Fitting a nanobody to the helices and loops of an ABM domain protein

The site on this ABM domain-containing protein posed a problem of mixed chemistry. Its helices carried charges of both signs alongside leucines, small serines and a glycine, while a neighbouring loop offered valine and proline. A binder had to cover the greasy parts without stranding polar groups away from water.

Target sequence: MGTQILTEVAARVDAQREEELLVGFHRLLQGPVPDGLVRTELLRGADGEWRIQTLWASREALDAMRALPEPPAAPSLFRSVGAEPHLAILEVAGQYADPVP

Starting nanobody: QVQLVESGGGLVQAGGSLRLSCAASGSLDTYIFTGWYRQAPGKQRELVAAITVGGSLEYADSVKGRFTLSRDNAKNTVYLQMNSLKPEDTAVYYCNVAGWTQYWGQGTQVTVSS

Here is the predicted structure of the unmutated complex.
Amino acid sequence: MGTQILTEVAARVDAQREEELLVGFHRLLQGPVPDGLVRTELLRGADGEWRIQTLWASREALDAMRALPEPPAAPSLFRSVGAEPHLAILEVAGQYADPVP
Amino acid sequence: QVQLVESGGGLVQAGGSLRLSCAASGSLDTYIFTGWYRQAPGKQRELVAAITVGGSLEYADSVKGRFTLSRDNAKNTVYLQMNSLKPEDTAVYYCNVAGWTQYWGQGTQVTVSS
């Protein structure tokens, strides 16, 4: 299994735009996902901070998505609700997932 | 995967009107952007009009006041009403929807004669 990559897109979202953010993320979940997307989560933080974390199966999967000419979905979603997103790209160095008994 | 079919293009004299239609094979409610792009010969594809999940309408400056984007969700169809057409509006017009990836129609030719 190759090294998995986590992308994190974070932005501050005005309270009156948070419902639009939630609706938009829900729409993304209903559509086809890119090859190699393992999971994605919309996370509410403190003081209007929000994050979209996406786990990619490999660097190659992430690179293929980023090579497309169109803007990526997660930053685009934040911009569509008036926010200014910031991207971080992280390698997964260790992880645990509980295989629910 | 959604399929998009454009129609309504053609030849029209300057000052005339056309209405483009884009029929989607599935619900448009799974996308965060829906709209139209165009590409003239020798130019890059450019945004013409789009609607976001929040309902905001975005138009290229060159078409503001002349073009109107609308949706009919019951028919899974997006329309572009084009009024006061100019020769510089001549292009292939592409329907587009965007989610994790983007999907494009085959395009419909619009030719505006002087």

Residues are numbered sequentially along each chain, with no antibody numbering scheme. All structures and effects on binding here came from computation, and none was measured.

At the start, Ile32 in the binder's CDR1 loop lay against the target's Gly24, Leu28, Ser76 and Leu77. In CDR3, Trp100 hydrogen-bonded to the backbone of target Leu28 and nestled among residues including Val33, Pro34, Leu37 and Ala73. Each mutant was built on, and compared with, the best design up to that point, called the parent sequence.

1. The Asp29→Ser mutant was predicted to bind about as well as the parent sequence, and was not kept. Asp29, in CDR1, had a backbone hydrogen bond to the target's Arg27. Serine could in principle offer the same backbone, but the mutant could not be positioned reliably, so the bond's fate remained unknown.

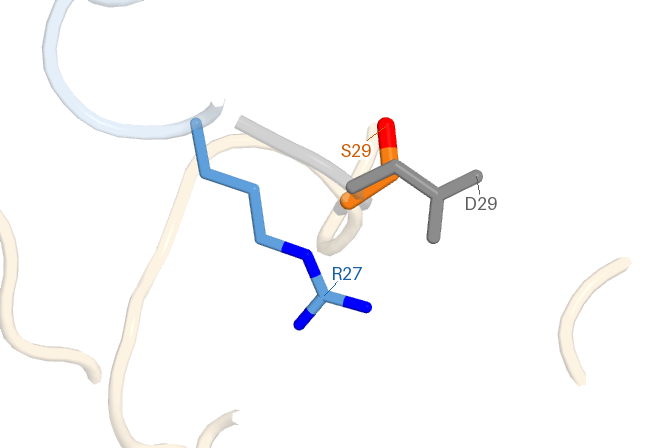
Asp29→Ser near target Arg27, with the old side chain in gray, the new one in orange and the target in blue. Throughout, dashed lines are the polar contacts of just the one model drawn; the text counts only contacts that most of the models share.

2. Against the parent sequence, Thr30→Ile won on predicted affinity and was carried forward. Both side chains rested on the target's Gln30, while the binder's Val53 lost its contact with Arg27. Isoleucine keeps threonine's branching but has no hydroxyl, and may have suited the hydrocarbon stretch of the glutamine better, though no new contact confirmed this.

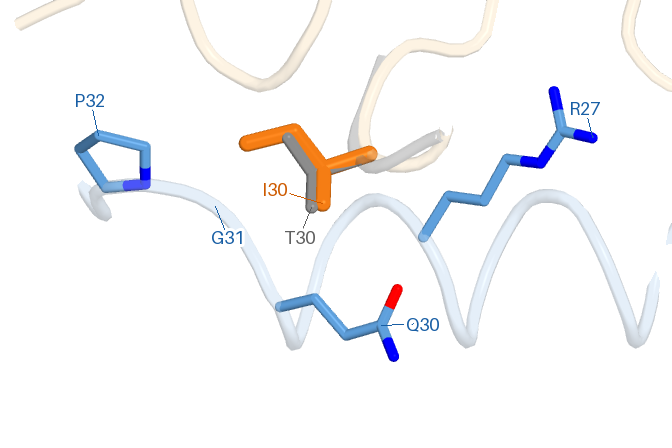
Thr30→Ile beside target Arg27, Gln30, Gly31 and Pro32.

3. The Tyr103→Pro mutant was judged likely to bind far less avidly than the parent sequence. This CDR3 tyrosine had only grazed the target's Pro32, and the mutant yielded no trustworthy pose. Losing so light a contact hardly explained the drop. Proline restricts the backbone and lacks an amide hydrogen, so it may have distorted the loop.

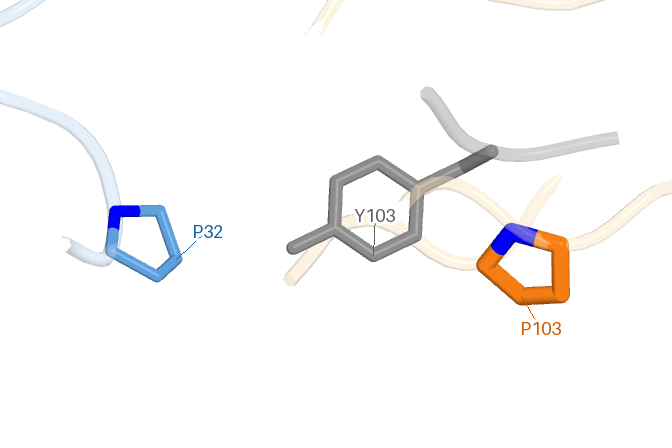
Tyr103→Pro near target Pro32, with the mutant laid onto the parent's pose.

4. With Ser56→Arg installed, the nanobody was predicted to be a superior binder, and it became the parent sequence. Ser56, in CDR2, had made no lasting contact. The long arginine reached the target's Arg17 and Glu20, lying against both and forming a salt bridge with the glutamate. That pairing apparently outweighed any repulsion from Arg17.

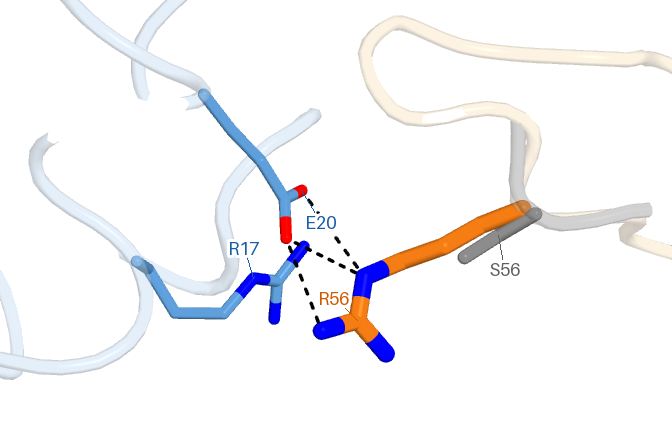
Ser56→Arg with target Arg17 and Glu20.

5. For Thr101→Phe, the computed verdict was a gain, and the mutation was kept. The CDR3 threonine had just brushed the target's Leu68, whereas the phenyl ring settled against Val33, Pro34, Met65 and Leu68. All are nonpolar, so burying them under a large hydrophobic side chain was the probable benefit.

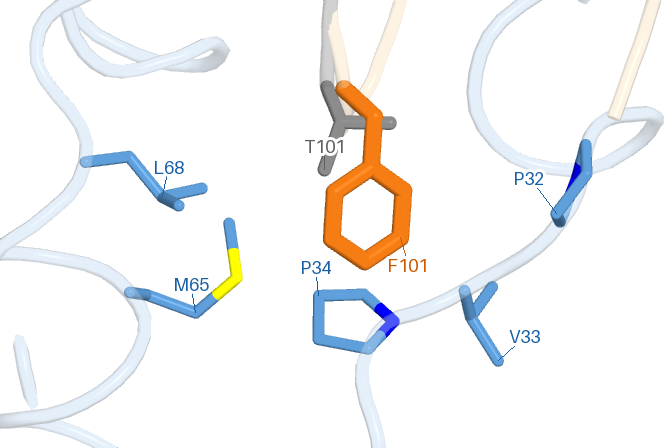
Thr101→Phe among target Pro32, Val33, Pro34, Met65 and Leu68.

6. Thr52→Leu neither raised nor lowered the predicted affinity appreciably, and the parent sequence stayed. In CDR2, leucine turned threonine's glancing touch on the target's Ser80 into a firmer contact. A small polar serine offers little hydrophobic surface, which may be why closer packing earned nothing.

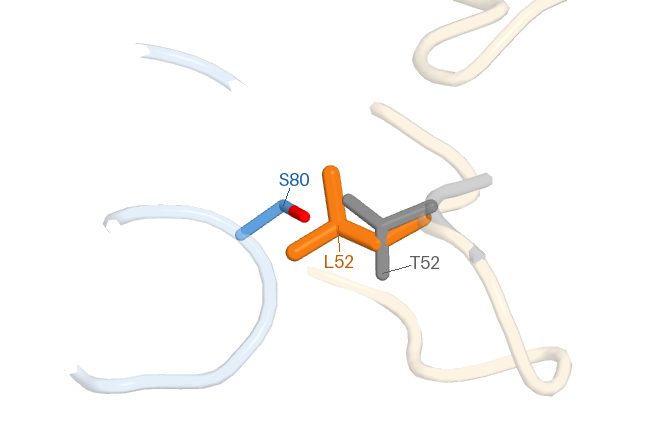
Thr52→Leu next to target Ser80.

7. The Ala98→Met mutant was expected to bind about as tightly as the parent sequence, and was set aside. Methionine reached from CDR3 to the target's Ser76, where alanine had had no regular partner. The binder's Phe33 lost its own contact with Ser76, however, so one side chain seemed simply to replace another.

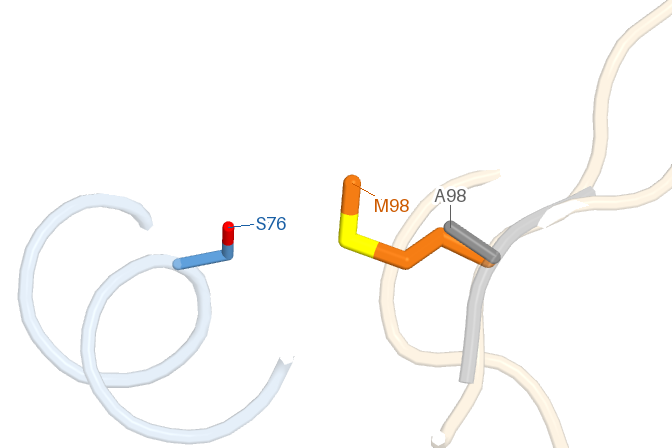
Ala98→Met next to target Ser76.

8. Val53→His lost to the parent sequence on predicted affinity. This CDR2 valine had sat against the target's Glu20, Val23 and Gly24. Histidine kept those contacts, added Arg27 and hydrogen-bonded to the backbone of Glu20 and Gly24. The richer contacts did not account for the loss. Perhaps the bonds failed to repay the cost of stripping water from a polar ring.

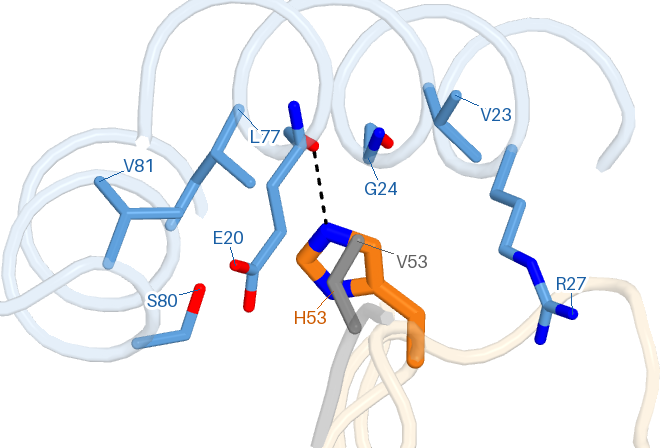
Val53→His with nearby target residues, including Glu20, Val23, Gly24 and Arg27.

9. Phe33→Leu was computed to bind about as avidly as the parent sequence, which was retained. The CDR1 ring had covered the target's Ser76 and Ser80, while leucine scarcely reached Ser80. As with the mutations at binder positions 52 and 98, packing on these serines appeared to count for little.

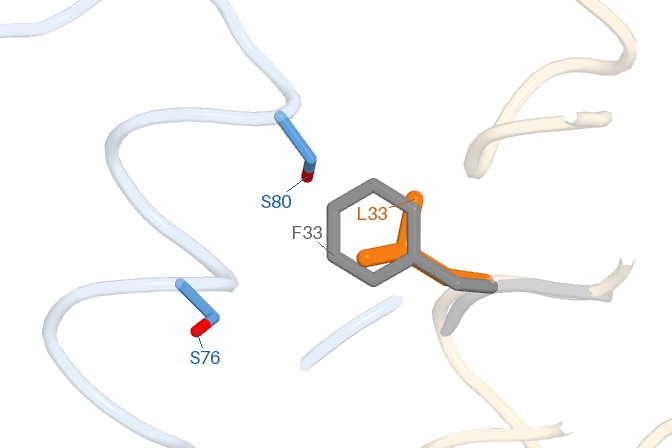
Phe33→Leu opposite target Ser76 and Ser80.

10. With Gln102→Ile in place, the nanobody was predicted to be an inferior binder. Either CDR3 residue leaned on the target's Glu70, but in the mutant the framework residue Trp104 lost its hydrogen bond to that glutamate. The binder's Phe101 also exchanged target Met65 for Pro32. A branched, nonpolar neighbour may have suited the carboxylate poorly and unsettled the loop.

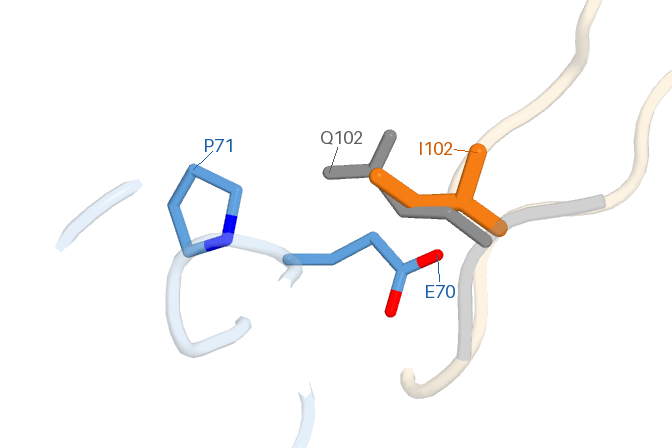
Gln102→Ile beside target Glu70 and Pro71.

11. The computed verdict on Ile30→Thr, which restored the starting residue, was a loss. Threonine still touched the target's Gln30, but the backbone hydrogen bond from the binder's Asp29 to Arg27 disappeared. That bond had coexisted with threonine in the starting design, so it was at most a partial explanation. Still, isoleucine was now favored in both backgrounds.

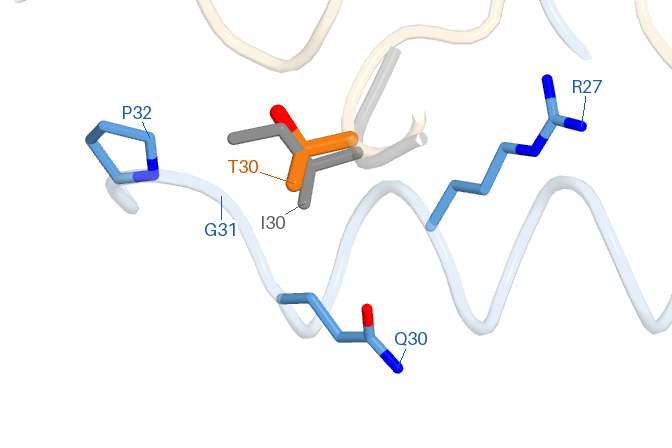
Ile30→Thr beside target Arg27, Gln30, Gly31 and Pro32.

12. Leu57→Thr left the predicted affinity essentially unchanged and was not adopted. Neither residue at this CDR2 position made a consistent contact with the target. Although it adjoined Arg56 in the binder, the side chain evidently had little part in the interface.

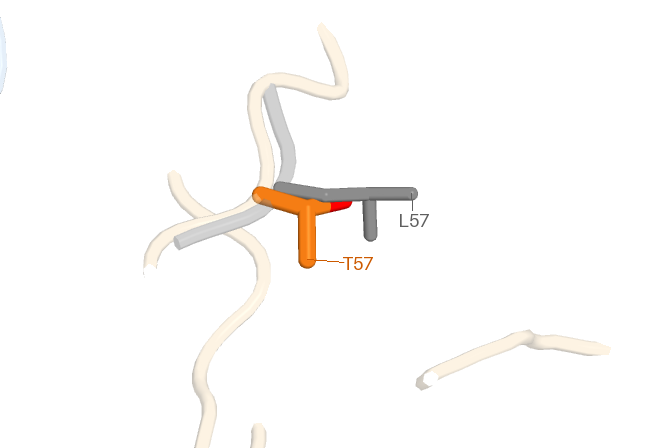
Leu57→Thr, with no target residue close enough to be drawn.

13. The Ile30→Ala mutant was expected to bind less tightly than the parent sequence. Alanine still met the target's Gln30, but the binder's Asp29 lost its backbone bond to Arg27 and Val53 came away from Val23. A lone methyl group may have been too small to keep the binder seated along this helix.

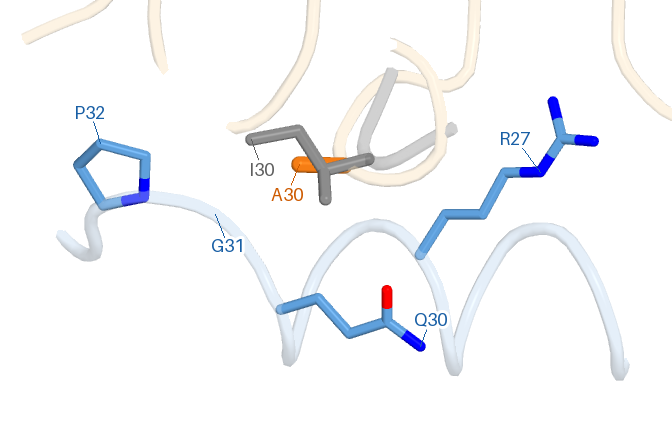
Ile30→Ala beside target Arg27, Gln30, Gly31 and Pro32.

14. Against the parent sequence, Tyr31→Asp lost heavily on predicted affinity. The CDR1 tyrosine had hydrogen-bonded through the backbone to the target's Arg27, and no dependable pose emerged for the mutant. A negative charge near arginine might have looked attractive, but the aromatic ring was possibly needed to shape the loop. The contacts alone could not settle this.

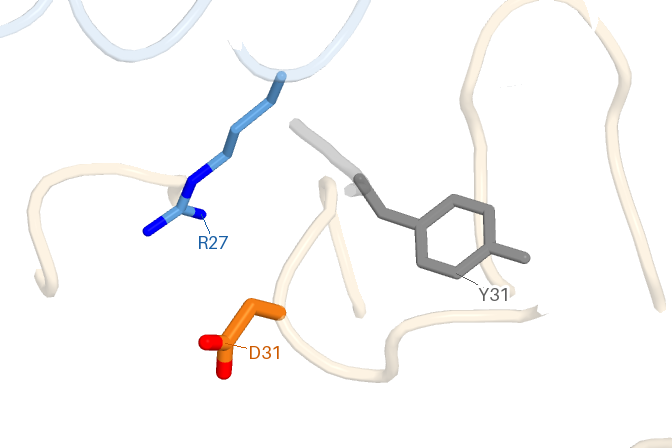
Tyr31→Asp near target Arg27, with the mutant laid onto the parent's pose.

15. Ile30→Tyr was predicted to bind much less avidly than the parent sequence. Tyrosine kept the contact with the target's Gln30 and extended to Gly31, which gave no obvious reason for so large a drop. Its broad, rigid ring may have fitted badly where the target's helix gave way to a loop.

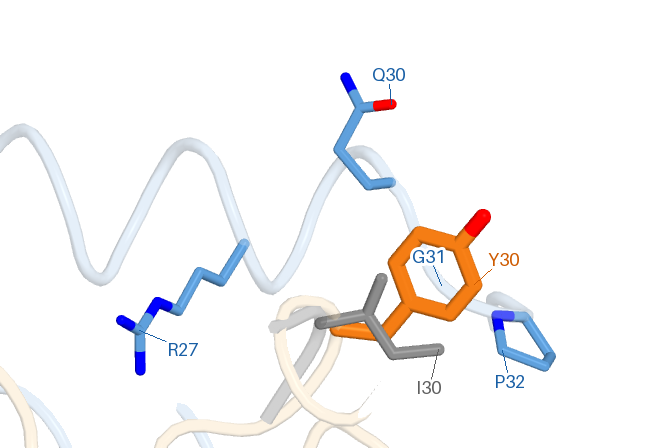
Ile30→Tyr beside target Arg27, Gln30, Gly31 and Pro32.

16. Installing Ile30→Lys produced a poorer binder in the predictions. Lysine also reached beyond the target's Gln30 to Gly31, but gained no salt bridge for its charge. Taken together, the mutants at this position suggested a preference for a medium-sized nonpolar side chain over smaller, longer or more polar ones.

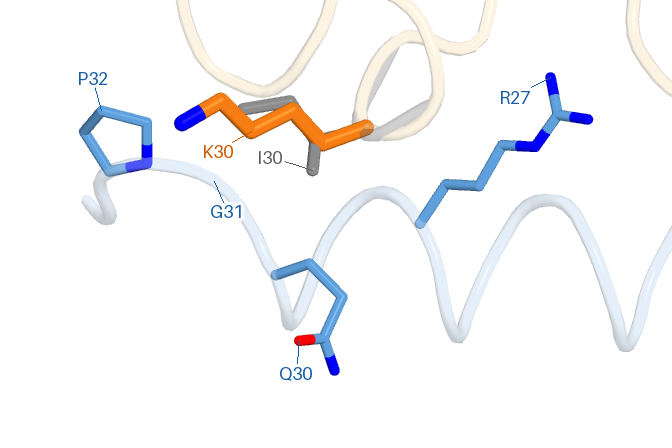
Ile30→Lys beside target Arg27, Gln30, Gly31 and Pro32.

17. For Phe101→Val, the computed verdict was a loss. Valine only skimmed the target's Pro32, Val33 and Pro34, giving up the ring's contacts with Met65 and Leu68. It is nonpolar but about as short as the original threonine, so filling this patch seemed to require reach as well as hydrophobicity.

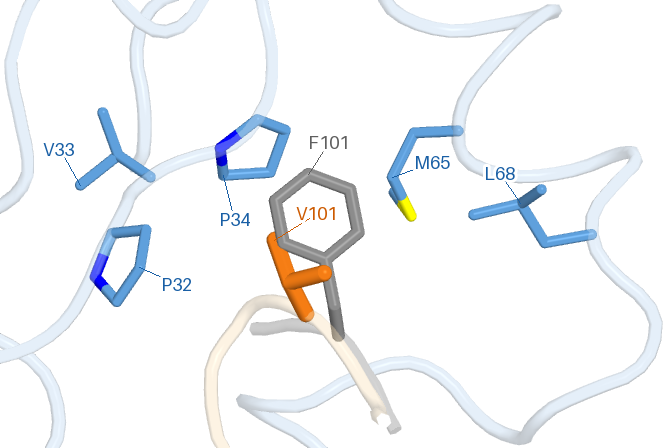
Phe101→Val among target Pro32, Val33, Pro34, Met65 and Leu68.

18. Gly54→Trp sharply lowered the predicted affinity relative to the parent sequence. The CDR2 glycine had lain at the very edge of contact with the target's Glu20, while tryptophan pressed on Glu19, Glu20 and Val23. The indole may have screened the acids from water, or the loop may have needed backbone angles that only glycine adopts easily.

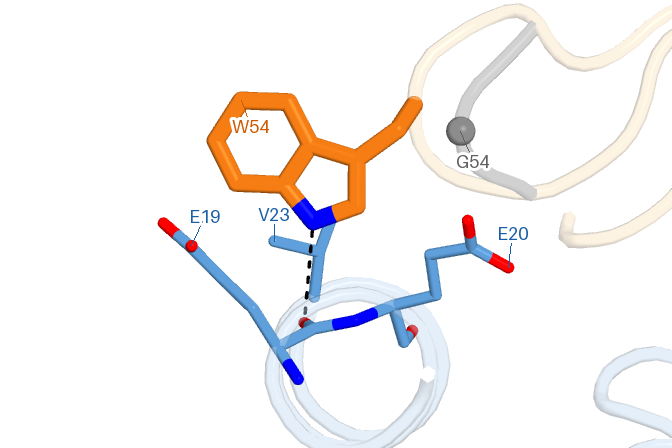
Gly54→Trp against target Glu19, Glu20 and Val23.

19. The Gln102→Asp mutant was expected to bind about as well as the parent sequence, and was not kept. Aspartate stayed against the target's Glu70 despite their like charges, and the binder's Thr52 gained a contact with Ser80. Unlike isoleucine, it preserved the Trp104 hydrogen bond, hinting that polarity mattered more here than charge.

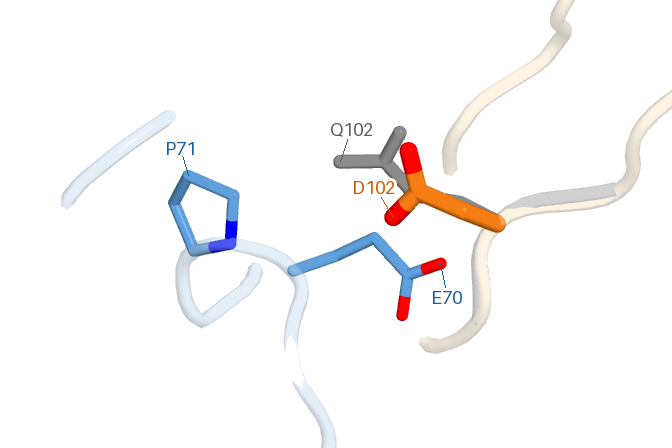
Gln102→Asp beside target Glu70 and Pro71.

The best design overall carried Thr30→Ile/Ser56→Arg/Thr101→Phe. It was predicted to bind far better than the starting nanobody, although confidence in its modelled interface was only moderate.

Final nanobody: QVQLVESGGGLVQAGGSLRLSCAASGSLDIYIFTGWYRQAPGKQRELVAAITVGGRLEYADSVKGRFTLSRDNAKNTVYLQMNSLKPEDTAVYYCNVAGWFQYWGQGTQVTVSS

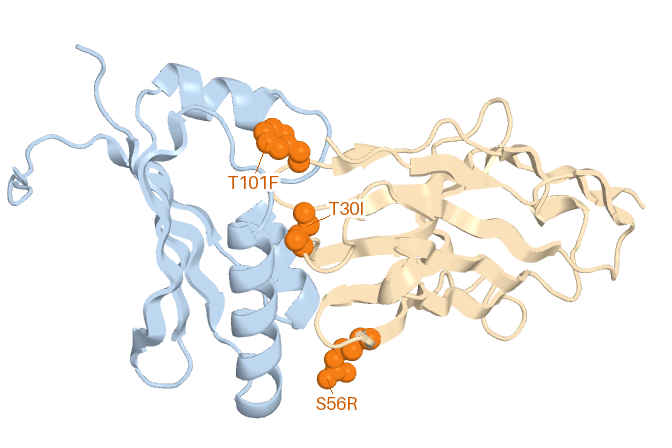
The final complex, with the target in pale blue, the binder in pale orange and the side chains of Thr30→Ile/Ser56→Arg/Thr101→Phe as orange spheres.

The predictions favored a binder that covered this target's nonpolar surface with well-sized side chains. Binder Ile32 and Trp100 sat at the heart of the modelled interface around target Leu28, though neither was mutated. Position 101 called for a large hydrophobic group spanning target Val33, Pro34, Met65 and Leu68. Position 30 did best with isoleucine against target Gln30, and position 53 preferred compact valine to histidine.

Among polar contacts, the predictions favored a long, positive side chain at binder position 56 to pair with target Glu20. They also favored a polar residue at 102, with Trp104 still bonded to target Glu70. The backbone bonds from binder Asp29 and Tyr31 to target Arg27 remained in the best design.

Extra packing on target Ser76 and Ser80 brought no predicted reward. The changes most worth avoiding were tyrosine at binder position 30, aspartate at 31, tryptophan in place of Gly54 and proline at 103. Added contacts tended to help in these models only when the side chain's size and chemistry matched the surface it met.